Nanobody variants against Escherichia coli PqiC

The nanobody covers a patch of the intermembrane transport lipoprotein PqiC where several loops meet adjoining strands and a stretch of helix. This surface mixes tyrosine rings with polar and acidic side chains.

Target sequence: CSSGEINKNYYQLPVVQSGTQSTASQGNRLLWVEQVTVPDYLAGNGVVYQTSDVKYVIANNNLWASPLDQQLRNTLVANLSTQLPGWVVASQPLGSAQDTLNVTVTEFNGRYDGKVIVSGEWLLNHQGQLIKRPFRLEGVQTQDGYDEMVKVLAGVWSQEAASIAQEIKRLP

Starting nanobody sequence: EVQLVESGGGLVQPGGSLRLSCAASGFTISEYYMSWVRQAPGKGLEWIGRIAIGGYVLYNPSLKSLVTISRDNSKNTLYLQMNSLRAEDTATYYCARNSPDGPHFGLSGLDYWGQGTTVTVSS

Modelled complex:
Amino acid sequence: CSSGEINKNYYQLPVVQSGTQSTASQGNRLLWVEQVTVPDYLAGNGVVYQTSDVKYVIANNNLWASPLDQQLRNTLVANLSTQLPGWVVASQPLGSAQDTLNVTVTEFNGRYDGKVIVSGEWLLNHQGQLIKRPFRLEGVQTQDGYDEMVKVLAGVWSQEAASIAQEIKRLP
Amino acid sequence: EVQLVESGGGLVQPGGSLRLSCAASGFTISEYYMSWVRQAPGKGLEWIGRIAIGGYVLYNPSLKSLVTISRDNSKNTLYLQMNSLRAEDTATYYCARNSPDGPHFGLSGLDYWGQGTTVTVSS
Repeated sequence: CSSGEINKNYYQLPVVQSGTQSTASQGNRLLWVEQVTVPDYLAGNGVVYQTSDVKYVIANNNLWASPLDQQLRNTLVANLSTQLPGWVVASQPLGSAQDTLNVTVTEFNGRYDGKVIVSGEWLLNHQGQLIKRPFRLEGVQTQDGYDEMVKVLAGVWSQEAASIAQEIKRLP
Repeated sequence: EVQLVESGGGLVQPGGSLRLSCAASGFTISEYYMSWVRQAPGKGLEWIGRIAIGGYVLYNPSLKSLVTISRDNSKNTLYLQMNSLRAEDTATYYCARNSPDGPHFGLSGLDYWGQGTTVTVSS
């Protein structure tokens, strides 16, 4: 087992509510969040920090408690469930009438300028209609350290989830 | 041998301006993050700001309007410009080197410090 390393910190992304909702996860509209993928430099255990224009540090002692892609998918499902009343949103297939959402994350890190960056694109299959949108969002880290960086990253990720929900609400 | 030597401190009247210098030797200043920190008499350390390798400066928000951090790579020297000085800006001012290895700013990650230069703001 890898337990017993005294100086390591393990992080889970919190689910950050971006609105007030009192909805039941019930309805005829189905959304399967099929996959959230990350590039190789984000796929390891270490939390990533950009130190200059082209250099990154993958932390040895500040780690994701579970794979980042799984955390991103789980938090996205939770946020979309809150934001989409009348939809059933899940990380597993729901049936033949379902919409599917796939997200490719390309950046998910802090930066030397005191910001965090969350970028990528998502692809929604809505009843055979393909909708593709890029995203690039920034947050400001005002307090020191990996704890705060992770909190700000989670907040920015929640903002993207809200943006996706708004696009889905506009569908016929 | 890494050395940081601050200079330019002294007595200044309220409302005045002062530019502090930090001469670095034993390393190339543009290859590291560099910070200014101050300590008022009887108080703890207060981080002023940090200049990153590419020149981006991250400031303590409470001091942002009062200070400007810059550097001159040809002289291997870091600068702190202070304007509209007040009595509460009386402090010993230090430059320090950051390792650029994580999302640390403020007082975290400072590995080499100068001896400091004292600024006194008094009428």

All structures and changes in binding come from computation, not experiment. Numbering is sequential along each chain and follows no antibody scheme. Each mutant is built on and compared with the template, the best design so far.

In the starting template, binder Y33 in CDR1 hydrogen bonds to the backbone of target T51. In CDR2, R50 bonds to the backbone of target Y112, while Y56 and L58 cover target Y112, D113 and G114. In CDR3, P103 rests against target Y49, G145, Y146 and M149, F105 lies along target Q141 to D144, and S108 bonds to target D144.

The first mutant combines P to Y at position 100 with F to T at position 105 and is predicted to be strongly deleterious. P100 originally grazes target T51 and V57, while F105 provides packing and a backbone hydrogen bond to target D144. The mutant cannot be placed reliably, so its contacts are unknown.

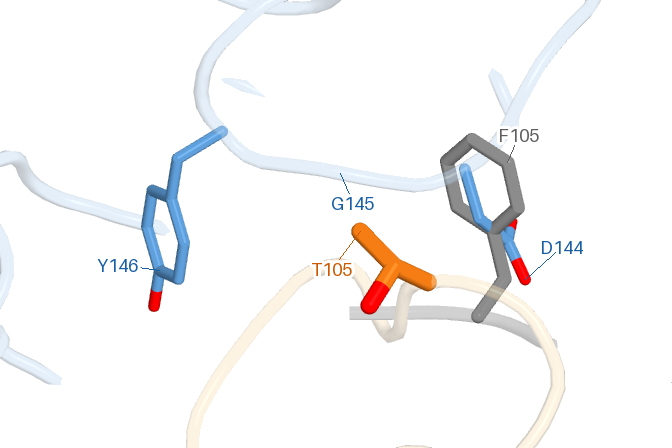
F to T at position 105 near target D144, G145 and Y146, with the old binder overlaid on the new pose, the old side chain gray, the new one orange and target residues blue. These views use one predicted model apiece and draw its polar contacts as dashes; a bond that most other predictions lack is treated as absent in the text.

Pairing P to K at position 103 with F to T at position 105 ranks far lower. No dependable binding mode emerges. A flexible, charged lysine may fit poorly among the target tyrosines and methionine that surround proline, but its effect cannot be separated from that of threonine.

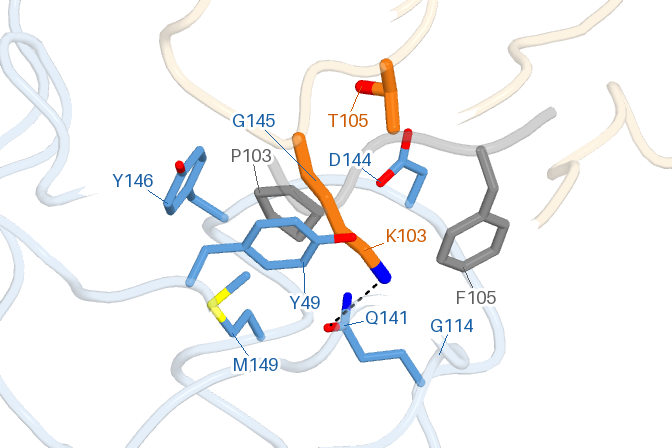
P to K at position 103 and F to T at position 105, with target Y49, Q141, D144, Y146 and M149.

D to E at position 101 with L to G at position 107 is predicted to impair binding severely. In the template, D101 only brushes target V57 and Y146, and L107 has no lasting contact. These sparse contacts do not explain the loss, and the mutant's placement is uncertain.

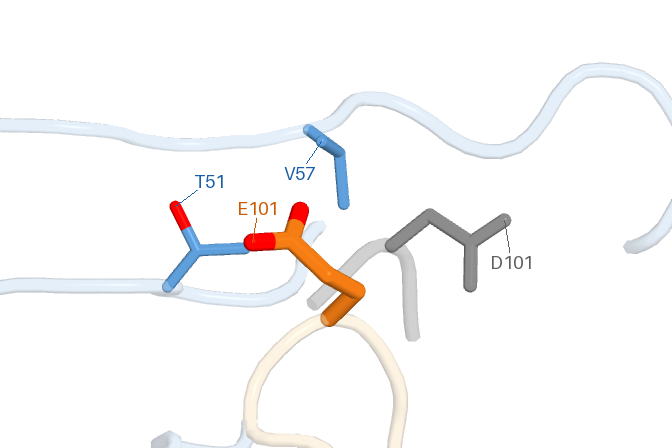
D to E at position 101, with target T51 and V57.

Y to H at position 33 with G to F at position 106 is predicted to be neutral. Histidine gives up the bond to target T51 and only skims target Y112. Where glycine had no steady contact, F106 takes over target T142, Q143 and D144 from binder F105, which moves to target Y49 and Y112. The gains and losses appear to cancel.

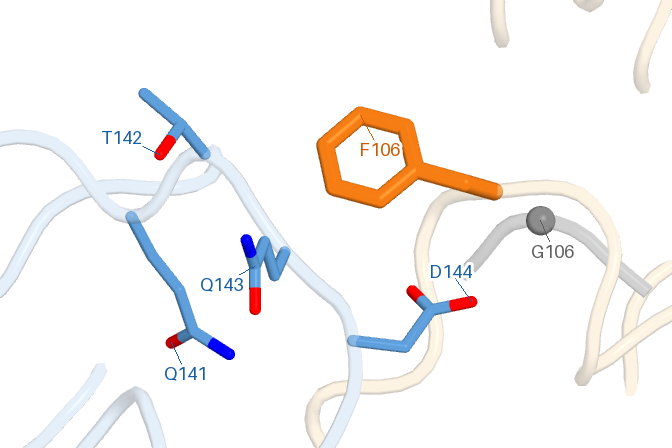
G to F at position 106, with target Q141 to D144.

Combining Y to H at position 33 with F to L at position 105 leaves the ranking about the same. H33 leans on target T51 instead of bonding to it. L105 keeps the backbone bond to target D144 and contacts target G114 and Q141, while binder I53 gains packing against target T51 and S52. An aromatic ring at position 105 thus seems dispensable.

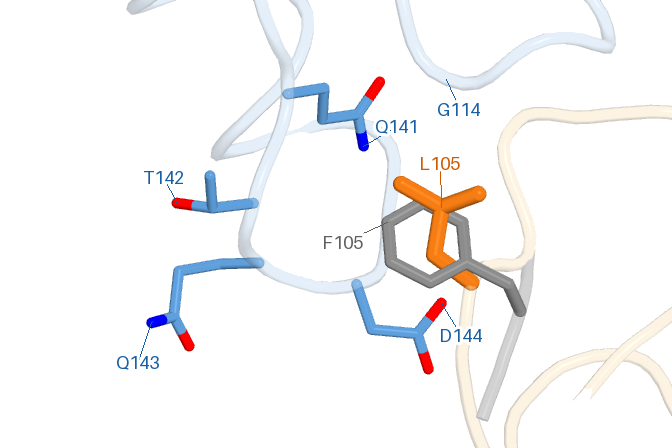
F to L at position 105, with target G114 and Q141 to D144.

The mutant with D to L at position 101 and F to H at position 105 is computed to be highly unfavorable. It removes a charge near target V57 and Y146 and makes the ring along target Q141 to D144 more polar. Without a trustworthy model of the complex, the cause remains open.

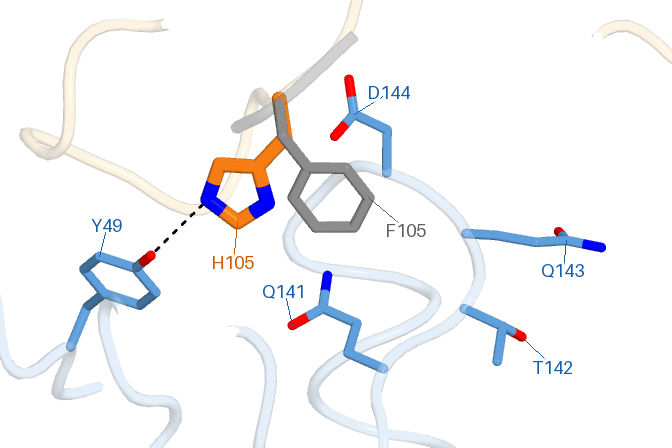
F to H at position 105, with target Y49 and Q141 to D144.

Y to H at position 33 together with H to G at position 104 ranks lower. H33 again trades the bond to target T51 for packing, and the light contact of residue 104 shifts from target D144, G145 and Y146 to Y49. Binder D101 gains bonds to target N60 and N62, but P103 loses its packing against target Y49 and Y146 and its backbone bond to target G145. This rearrangement of CDR3 may cost more than it returns.

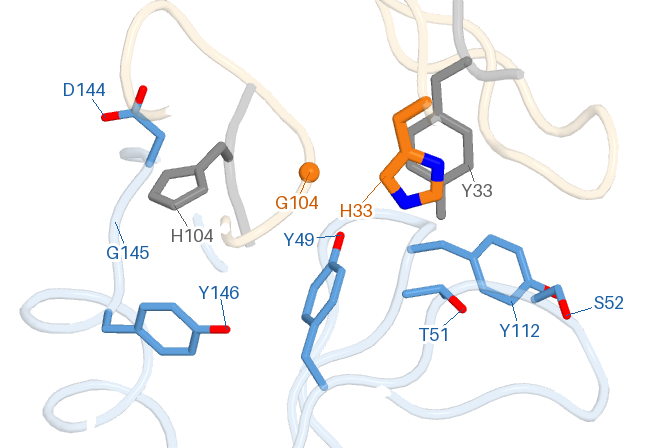
Y to H at position 33 and H to G at position 104, with target Y49, T51, D144 and Y146.

D to E at position 101 with F to I at position 105 is predicted to improve binding. E101 remains loosely engaged, now brushing target T51 as well. I105 retains the packing along target Q141 to Q143 and the backbone bond to target D144, and the backbone of binder P103 gains a bond to target Q141. The smaller residue at 105 may let the loop settle closer, although neither mutation is tested alone. This mutant becomes the template.

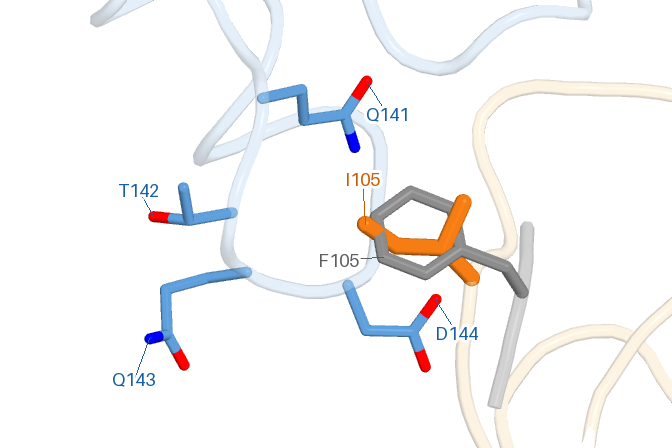
F to I at position 105, with target Q141 to D144.

A mutant carrying Y to F at position 33, G to N at position 54 and G to S at position 102 is computed to be favorable. F33 loses the bond to target T51 but still contacts that residue and target Y49, and adds target Y112. N54 also reaches Y112, which glycine did not. S102 gives up a backbone bond to target Y49, while neighboring E101 gains packing against target A59 and N60 and a bond to the N60 backbone. The new contacts plausibly outweigh the lost ones, and all three mutations are carried forward.

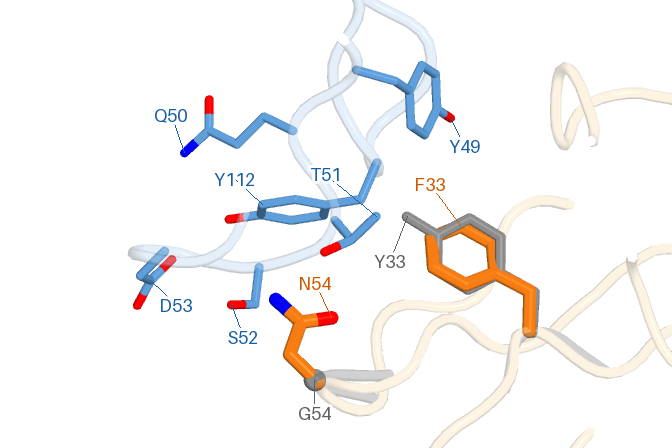
Y to F at position 33 and G to N at position 54, with target Y49, T51, S52 and Y112.

Introducing N to Y at position 54 and Y to F at position 56 is predicted to destabilize the complex greatly. Y54 adds target S52 to its contact with Y112, and F56 stays on target Y112 and D113, so local packing does not explain the drop. Farther away, CDR3 contacts shift and binder E101 loses a bond to target N62, which may contribute.

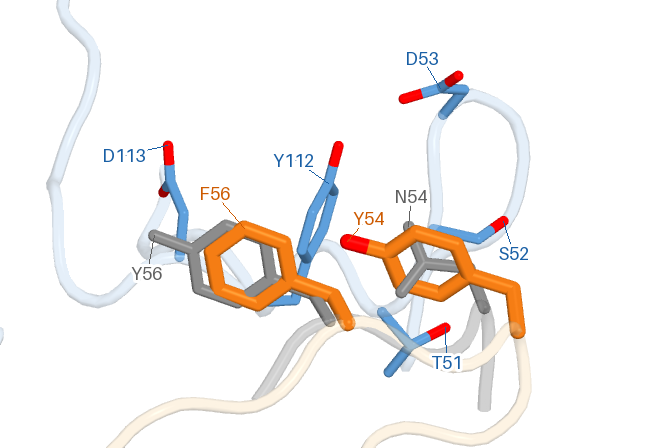
N to Y at position 54 and Y to F at position 56, with target S52, Y112 and D113.

E to Q at position 101 with P to R at position 103 ranks far below the template. There, E101 bonds to target N62 and the backbone of target N60 and N61, and P103 touches target G145. The mutant has no reliable pose. Glutamine replaces a hydrogen bond acceptor with a donor and arginine adds bulk and charge, so either could unsettle the loop.

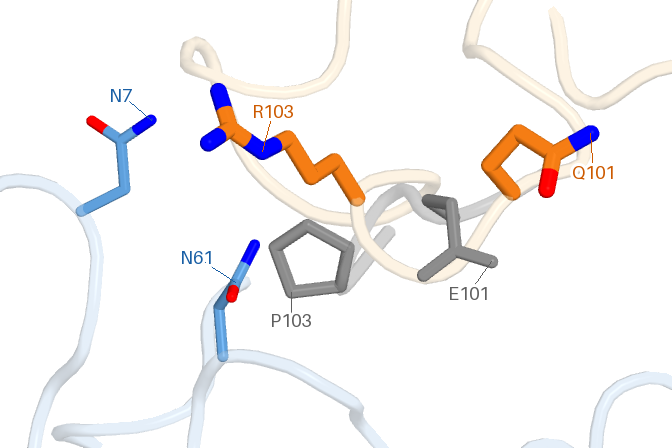
E to Q at position 101 and P to R at position 103 near target N7 and N61, with the old binder overlaid on the new pose.

Together, F to M at position 33 and R to S at position 50 are predicted to be strongly deleterious. Methionine loses the ring's packing against target Y49 and T51 and only grazes target Y112. Serine, probably too short, loses arginine's bond to the Y112 backbone. New bonds from binder N54 to target D53 and Y112 apparently do not compensate.

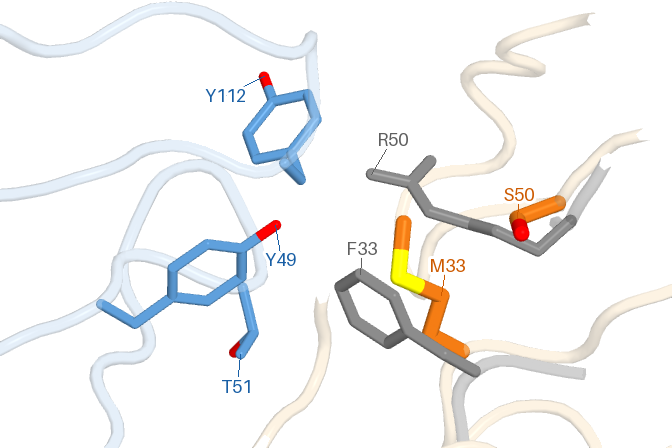
F to M at position 33 and R to S at position 50, with target Y49, T51 and Y112.

H to G at position 104 with I to N at position 105 is predicted to be slightly beneficial. Glycine drops histidine's contact with target Y49. N105 exchanges packing against target Q141 and D144 for a hydrogen bond to Q141, and binder P103 gains contact with target M149. An amide may suit this polar edge, though its contribution is not isolated. Both mutations enter the template.

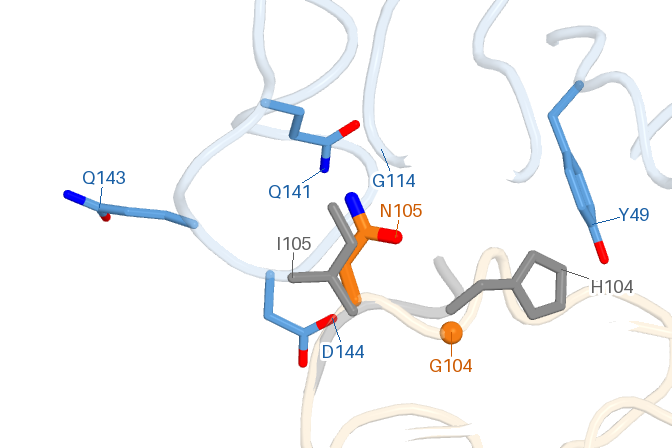
I to N at position 105 and H to G at position 104, with target Y49, Q141 and D144.

The combination of F to L at position 33 and E to M at position 101 is predicted to impair binding sharply. L33 keeps target T51 but loses target Y49. Glutamate's network with target N60, N61, N62 and Y146 gives way to a bond between the backbones of M101 and target N60, and the nanobody shifts. Loss of the carboxylate, the ring or both is the likely cause.

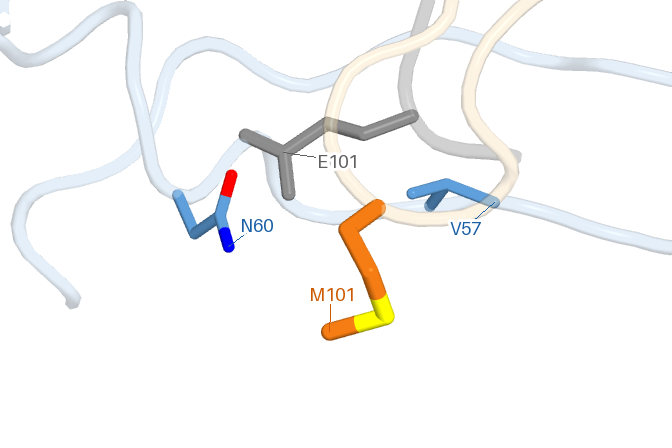
E to M at position 101 near target V57 and N60, with the old binder overlaid on the new pose.

F to H at position 33, S to T at position 102 and N to F at position 105 are jointly computed to be very unfavorable. H33 replaces packing against target Y49 and T51 with a bond to Y49, which T102, like serine, hardly meets. F105 contacts target G114, Q141 and D144 without asparagine's hydrogen bond. Binder I53 and N54 lose packing on the target loop around S52, suggesting that the disturbance spreads to CDR2.

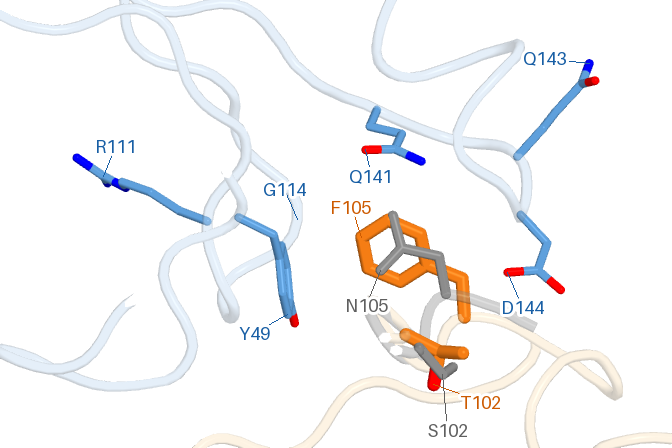
N to F at position 105 and S to T at position 102, with target Y49, G114, Q141 and D144.

With N to I at position 54, P to L at position 103 and N to H at position 105, the mutant ranks lower. I54 preserves contact with target S52 and Y112. L103 keeps target Y49 and Y146 but trades M149 for G145, and H105 bonds to target Y49 instead of Q141. The decline may reflect packing lost elsewhere, between binder I53 and target T51 and S52, and between binder E101 and target N61.

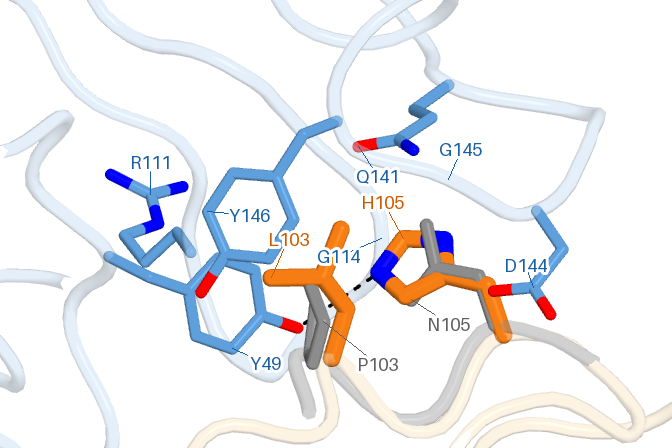
N to H at position 105 and P to L at position 103, with target Y49, Q141, G145 and Y146.

The best design overall differs from the start by carrying F33, N54, E101, S102, G104 and N105. It ranks far higher than the starting nanobody, and its interface is predicted with confidence.

Final nanobody sequence: EVQLVESGGGLVQPGGSLRLSCAASGFTISEYFMSWVRQAPGKGLEWIGRIAINGYVLYNPSLKSLVTISRDNSKNTLYLQMNSLRAEDTATYYCARNSPESPGNGLSGLDYWGQGTTVTVSS

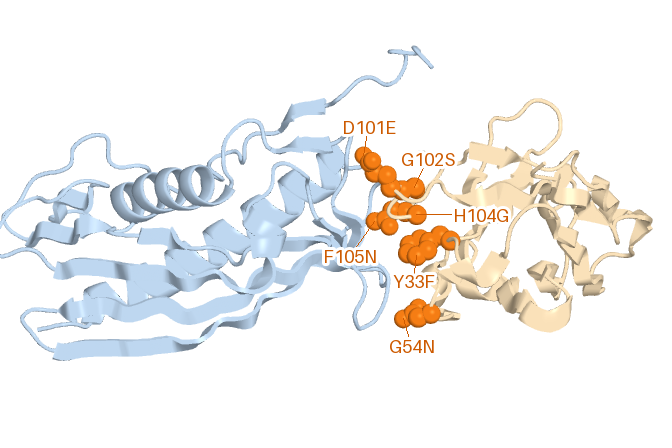
The whole final complex, with the target pale blue, the binder pale orange and side chains that differ from the start as orange spheres.

In CDR1 and CDR2, the predictions favor phenylalanine at binder position 33 against target Y49 and T51, and arginine at 50 reaching the backbone of target Y112. Around them, hydrophobic I53 and compact N54 cover the target loop at S52, while Y56 and L58 cover target Y112 to G114. In CDR3, they favor glutamate at 101 to accept hydrogen bonds from target N60 to N62, and proline at 103 against target Y49, Y146 and M149. Position 105 accommodates a medium-sized side chain beside target Q141, either asparagine or isoleucine, and binder G106 to S108 hold target D144 largely through their backbone.

The predictions disfavor mutants with an aliphatic residue at 33, a short one at 50, an uncharged one at 101, a replacement for proline at 103, or threonine or histidine at 105. Because these mutations always occur alongside others, each caution is an inference from combinations.